# Fitting a nanobody to CutA

A tyrosine set between a proline and an aspartate marks one loop of the divalent-cation tolerance protein CutA. That loop, with neighbouring helices and strands, formed the site considered here for a nanobody. All structures and changes in binding were computed, and none was measured.

Target sequence: MTVQDLVVVYATFPDKDLAREVGRAAVEARLAACVNILPMAFSIYAWEGEVHDADETVAIFKTRTVQVDALMAEIIRLHPYDVPGMVALPVVAAPENYADWIRFETGAPFPPPPPVEEPPED

Starting nanobody: QVQLVESGGGLVQAGGSLRLSCAASGFTFDITWVRWYRQAPGKEREWVAAINLKSGSTYYADSVKGRFTISRDNAKNTVYLQMNSLKPEDTAVYYCNVLTGRGIPRGEQYWGQGTQVTVSA

Here is the predicted structure of the unmutated complex.
């Protein structure tokens, strides 16, 4: 698979403002090529023997597998919670030029890809 | 018990400066973030600046970058917002916001009562 080197990190945040600042830090550090921020999620979760709910923001980071540890460490460093909610998910397919853009923006040694449509703003 | 008290607002002419304070007391968990928000009449509350109390890193909205500085004084348990080169569009009620870190997947969020800043042309 030509995209075995790509990963999505799914993370939750208390609100969109924090997600935006952490997301910006990750992209500026080239730990992720982009972050998509979904400003409203209803979370239902078990904790200390009870079921809780909360309003949260979801952030989805697109990066290379080799950057995952550094990206997660930076998210943890900036996250307000003791144990931030996040997981890494493998990418099973992507358009070749989009995959190359992710590789380039995260410091891979490939030539710059041809111009592509920028990720949607959100 | 838990209290956030903002102070330092007032009336100032454009180009002037103000320093806002946020004093936090009564917290039983570590505070991880302190943030400043503002709300002008008829507008949504908007984020202005933040400081991460674990790392000391600071963050600013584009509209205030280079003009405002967030800082902390751990001896006084106080966070400051130094506002320079004020513009009439900075007129708003400024709120202190605190995030604490406890448990999965959430911490607690607290708001102050706000302090008025008015910048005259």

Residues are numbered sequentially along each chain, without an antibody numbering scheme. Every mutation was made in the nanobody, whose binding loops are CDR1, CDR2 and CDR3. The starting design could not be placed reliably on CutA.

## Trial 1: N52→Q/G107→A

For the N52→Q/G107→A variant, the predicted affinity held about steady. The mutations lengthened an amide side chain in CDR2 and added a methyl group in CDR3. Neither design had a reliable pose from which to read contacts, and the starting sequence was retained.

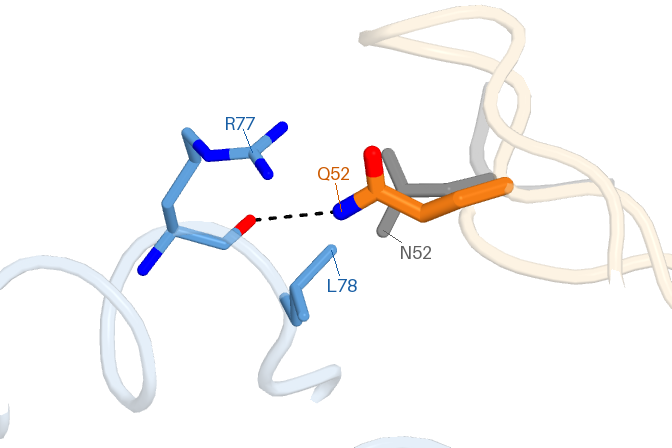
N52→Q near target R77 and L78, with the old side chain in gray, the new one in orange and target residues in blue. Throughout, dashed lines are the polar contacts of just the one model drawn; the text follows the consensus of the predictions, so the two can differ.

## Trial 2: G101→W

G101→W left the nanobody a weaker binder in the prediction. A bulky indole at a flexible CDR3 glycine may have been hard to accommodate, but the pose remained too uncertain to show a cause. The mutation was discarded.

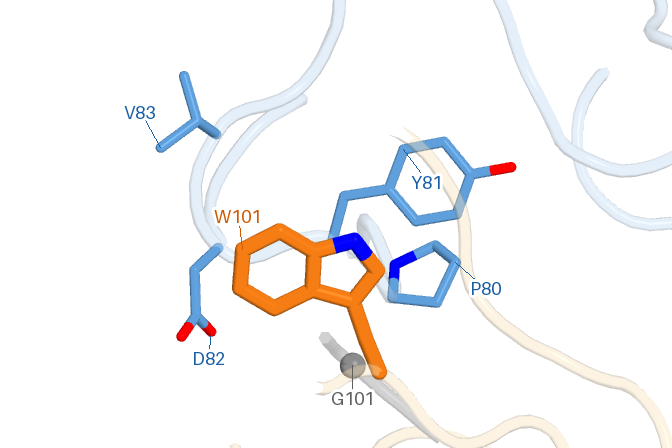
G101→W with target P80, Y81, D82 and V83.

## Trial 3: D30→R/I104→M

When D30→R/I104→M was introduced, the computed verdict for binding was improvement. A credible pose emerged, with M104 of CDR3 resting against target W47, while R30 of CDR1 found no consistent partner. Flexible methionine suits an aromatic face, and removing an aspartate may have helped near an acidic target, but the two effects could not be separated. This became the best design so far.

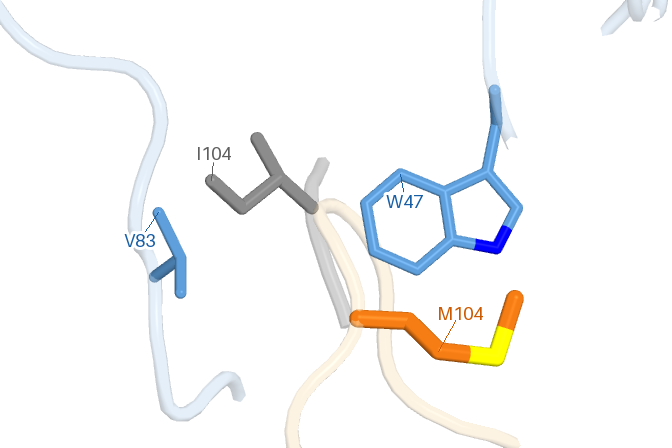
I104→M with target W47 and V83.

## Trial 4: R35→K/Q109→Y

For the R35→K/Q109→Y variant, the predicted affinity fell sharply. R35 of CDR1 had formed a salt bridge with target D15, whereas Q109 of CDR3 had only grazed target P14 and D15. The variant had no dependable pose and was dropped. Lysine keeps the charge but lacks arginine's reach and its broad hydrogen-bonding group, a plausible cause, although the tyrosine may also have interfered.

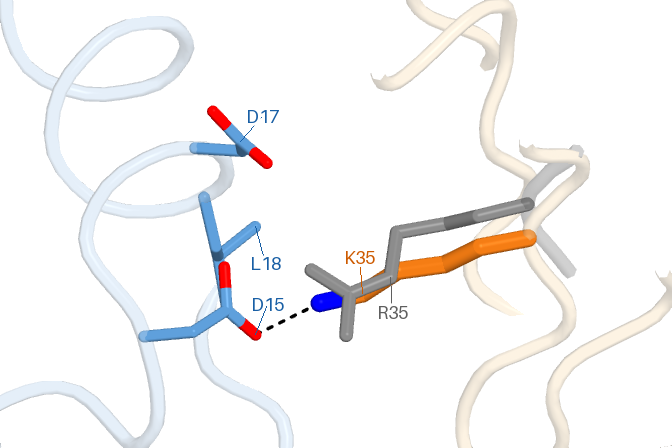
R35→K with target D15, D17 and L18.

## Trial 5: G101→A

G101→A made the nanobody a stronger predicted binder. The glycine had brushed target P80, Y81 and D82, and alanine now packed against Y81. Elsewhere in CDR3, P105 gained packing with target V83, while R106 lost its packing with target Y81. A methyl group apparently suited a position where tryptophan had fared poorly in the starting design. A101 was carried forward.

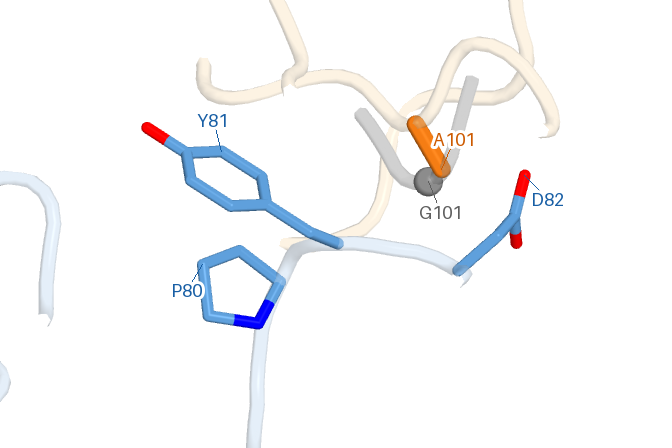
G101→A with target P80, Y81 and D82.

## Trial 6: R35→H/Q109→K

With R35→H/Q109→K, the computed verdict was severe impairment. The pose became uncertain, leaving no sign of the bridge from R35 to target D15. Histidine is short and usually neutral, so it was probably a poor partner for the carboxylate, though the lysine's share was unknown. Neither mutation was kept.

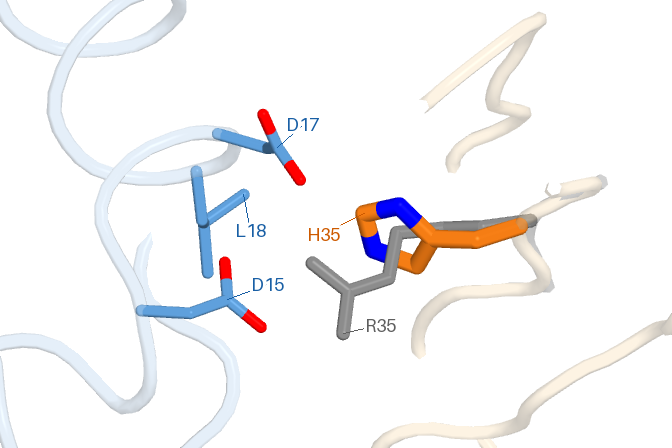
R35→H, laid onto the earlier design's pose, with target D15, D17 and L18.

## Trial 7: R35→F/T100→S

For the R35→F/T100→S variant, the modelled affinity dropped steeply. T100 of CDR3 had touched target P80 and Y81 only lightly, so the likelier cause was phenylalanine's inability to pair with target D15. The variant could not be placed reliably and was set aside.

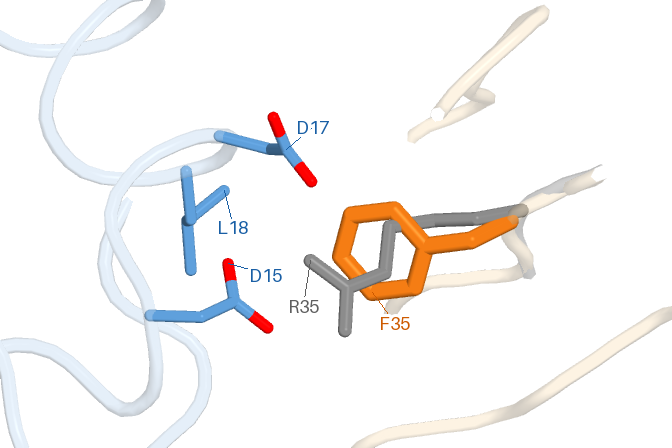
R35→F, laid onto the earlier design's pose, with target D15, D17 and L18.

## Trial 8: R30→I

R30→I left a weaker predicted binder. Although R30 had initially lacked a partner, it formed a salt bridge with target D82 in the best design so far. Isoleucine made no lasting contact. This single mutation suggested that the charge pair was useful, and arginine stayed.

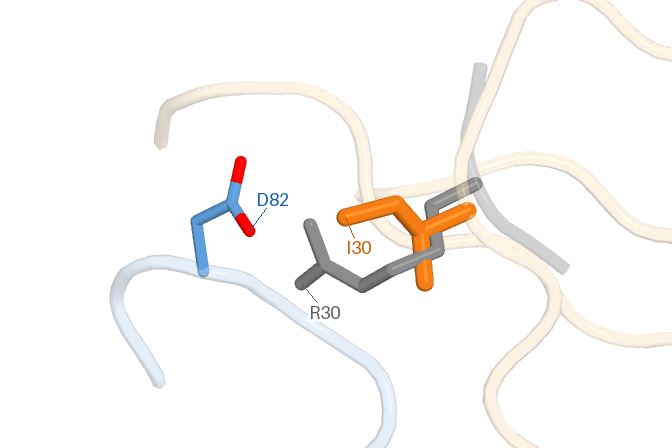
R30→I with target D82.

## Trial 9: T32→A

When T32→A was introduced, predicted binding was impaired. T32 of CDR1 had packed against target P80 and hydrogen-bonded to its backbone, but alanine kept only the packing. CDR3 also rearranged its packing, and the backbone of G103 lost a hydrogen bond to target D82. The missing hydroxyl was the probable cause, and threonine was retained.

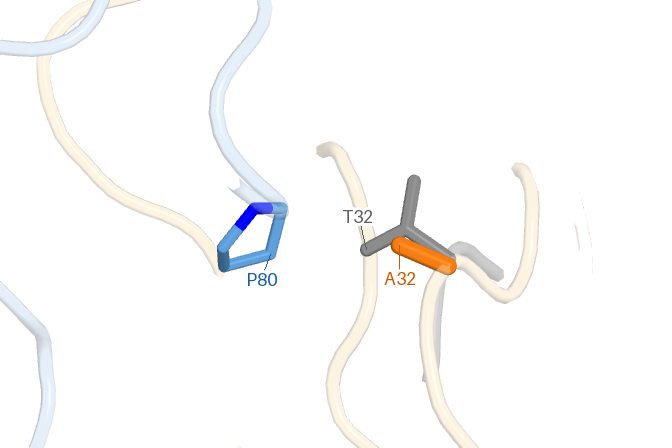
T32→A with target P80.

## Trial 10: R35→Y/G107→P

For the R35→Y/G107→P variant, the computed affinity declined greatly. No trustworthy pose remained. Tyrosine could not reproduce the salt bridge to target D15, and proline may have strained CDR3 where glycine had skimmed target Y81. Both mutations were rejected.

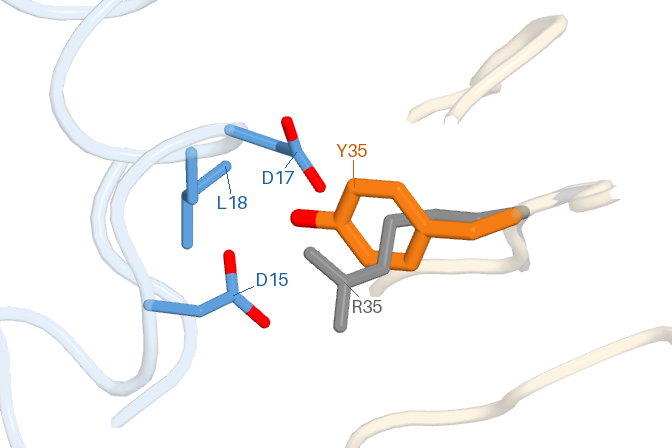
R35→Y, laid onto the earlier design's pose, with target D15, D17 and L18.

## Trial 11: W33→M/P105→A

W33→M/P105→A produced a stronger binder in the model. In CDR1, methionine preserved the packing against target L18 and P80 but gave up tryptophan's hydrogen bond to the backbone of target L78. In CDR3, alanine kept proline's contact with target W47 but not with V83.

The gains lay elsewhere. Nanobody N52 and K54 hydrogen-bonded to the backbones of target L78 and Y81, respectively, and nanobody R102 formed a salt bridge with target E48. Smaller or less rigid residues may have let the loops settle, though neither mutation could be credited alone. Both were carried forward.

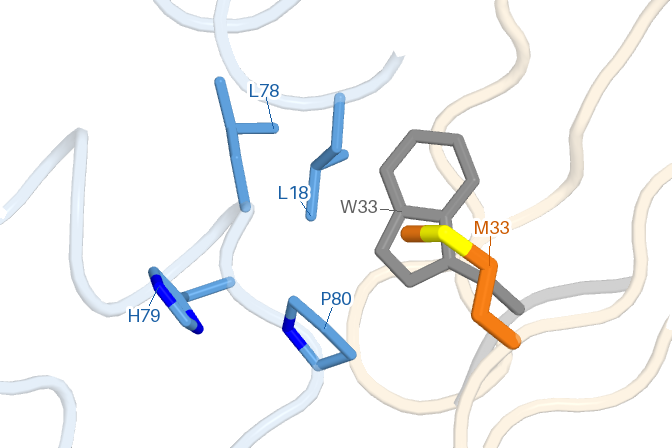
W33→M with target L18, L78, H79 and P80.

## Trial 12: M104→L/G107→V

With M104→L/G107→V, the verdict for predicted binding was a large impairment. Leucine still lay against target W47 and V83, and both V107 and A105 of the nanobody gained packing with target Y81. However, nanobody R106 lost its backbone hydrogen bond to target Y45 and its packing with target Y45 and A54. The branched side chains may have shifted CDR3, gaining local contact at a neighbour's expense. The pair was discarded.

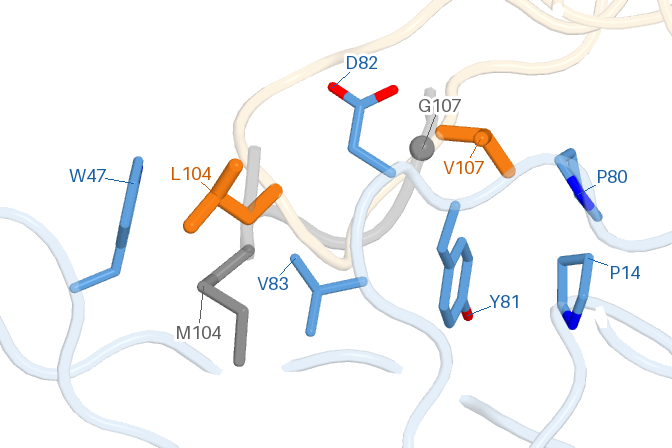
M104→L/G107→V with target P14, W47, P80, Y81, D82 and V83.

## Trial 13: T32→V/S55→N

For the T32→V/S55→N variant, the expected affinity declined. Valine has threonine's shape without its hydroxyl, and like alanine it packed against target P80 without the hydrogen bond. In CDR2, N55 replaced serine's packing against target R77 with a bond to its backbone, and K54 gained one to the backbone of target I76. Nanobody G103 and R106, however, lost hydrogen bonds to target D82 and V83. The resemblance to T32→A again implicated the hydroxyl, and neither mutation was kept.

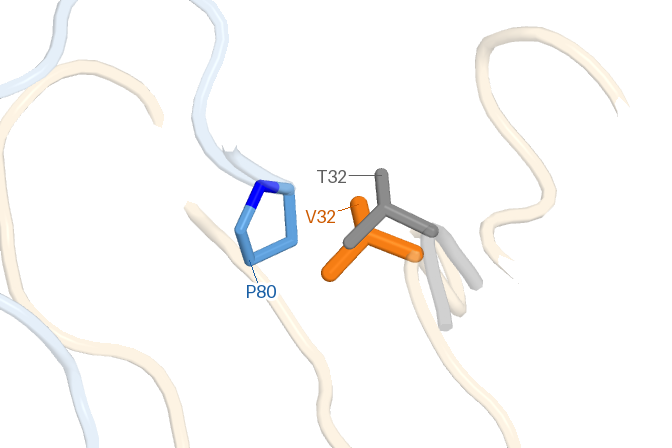
T32→V with target P80.

## Trial 14: A101→G/A105→P

A101→G/A105→P, which restored two starting residues, left a weaker predicted binder. Proline still met target W47, but glycine lost the packing against target Y81. Nanobody K54 gained a bond to the backbone of target I76, while S57, Y59 and R102 lost contacts with target R77, L78 and E48, respectively. The result agreed with the earlier benefit of A101, although proline may have contributed. Both alanines stayed.

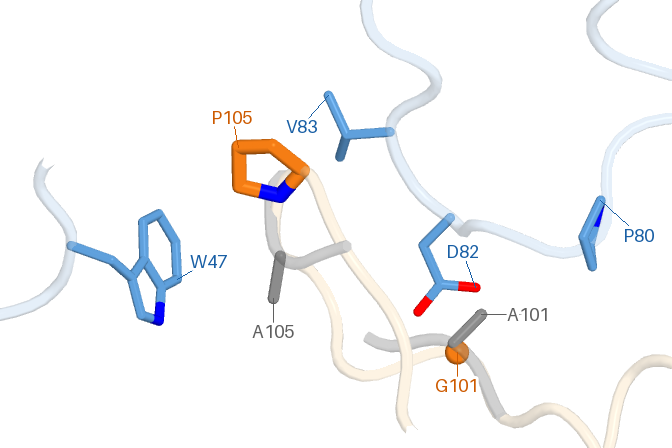
A101→G/A105→P, with the old binder laid onto the new pose, beside target W47, P80, D82 and V83.

## Trial 15: Y59→Q/L99→I

When Y59→Q/L99→I was introduced, the computed verdict was a large improvement. In CDR2, tyrosine's packing against target L78 gave way to a hydrogen bond from glutamine to the backbone of target E21. In CDR3, isoleucine covered target P14 and P80 as leucine had. Nanobody N52 gained a hydrogen bond to the backbone of target R77, and Q109 gained one to target D15. Meanwhile, nanobody S57 lost its bond to target R77, and R106 its salt bridge to target E56. These exchanges did not readily explain the size of the gain or show which mutation supplied it. Both were kept.

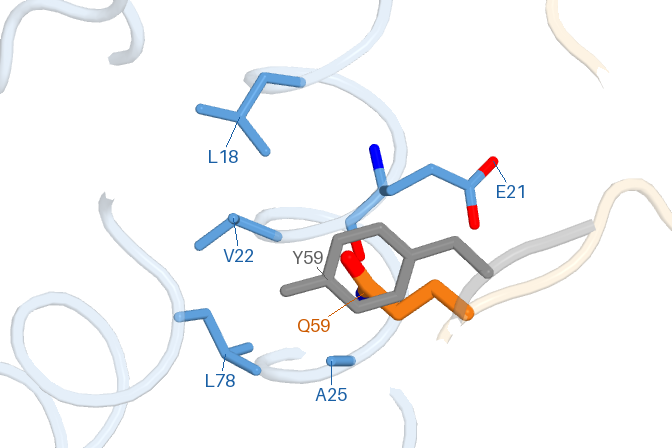
Y59→Q with target L18, E21, V22, A25 and L78.

## What the predictions favored

The design from trial 15 was the best overall, with a confidently modelled interface and far better predicted binding than the start. It carried D30→R/W33→M/Y59→Q/L99→I/G101→A/I104→M/P105→A.

Final nanobody: QVQLVESGGGLVQAGGSLRLSCAASGFTFRITMVRWYRQAPGKEREWVAAINLKSGSTQYADSVKGRFTISRDNAKNTVYLQMNSLKPEDTAVYYCNVITARGMARGEQYWGQGTQVTVSA

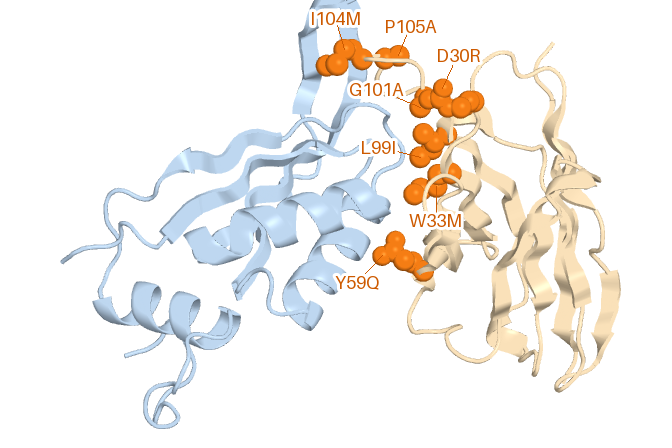
The final complex, with CutA in pale blue, the nanobody in pale orange and side chains that differ from the start as orange spheres.

The predictions favored arginines opposite the target's acids, with nanobody R35 facing D15, R30 facing D82 and R102 facing E48. They also favored small or medium nonpolar side chains on its hydrophobic surfaces: nanobody M33 and I99 around target P80, A101 against target Y81, and M104 against target W47 and V83. Polar nanobody residues T32, N52, K54, S55 and Q59 bonded to the target's backbone, while the CDR3 backbone at G103, R106 and G107 bonded to target D82, Y45 and Y81.

Single mutations supported arginine at nanobody position 30, a hydroxyl at 32 and a methyl group at 101. The other preferences rested on paired mutations or on contacts alone. The predictions argued against replacing R35, since every variant that did so fared far worse, though each carried a second mutation. They also disfavored tryptophan at 101 and the pairing of leucine at 104 with valine at 107, where added packing came with the loss of neighbouring contacts.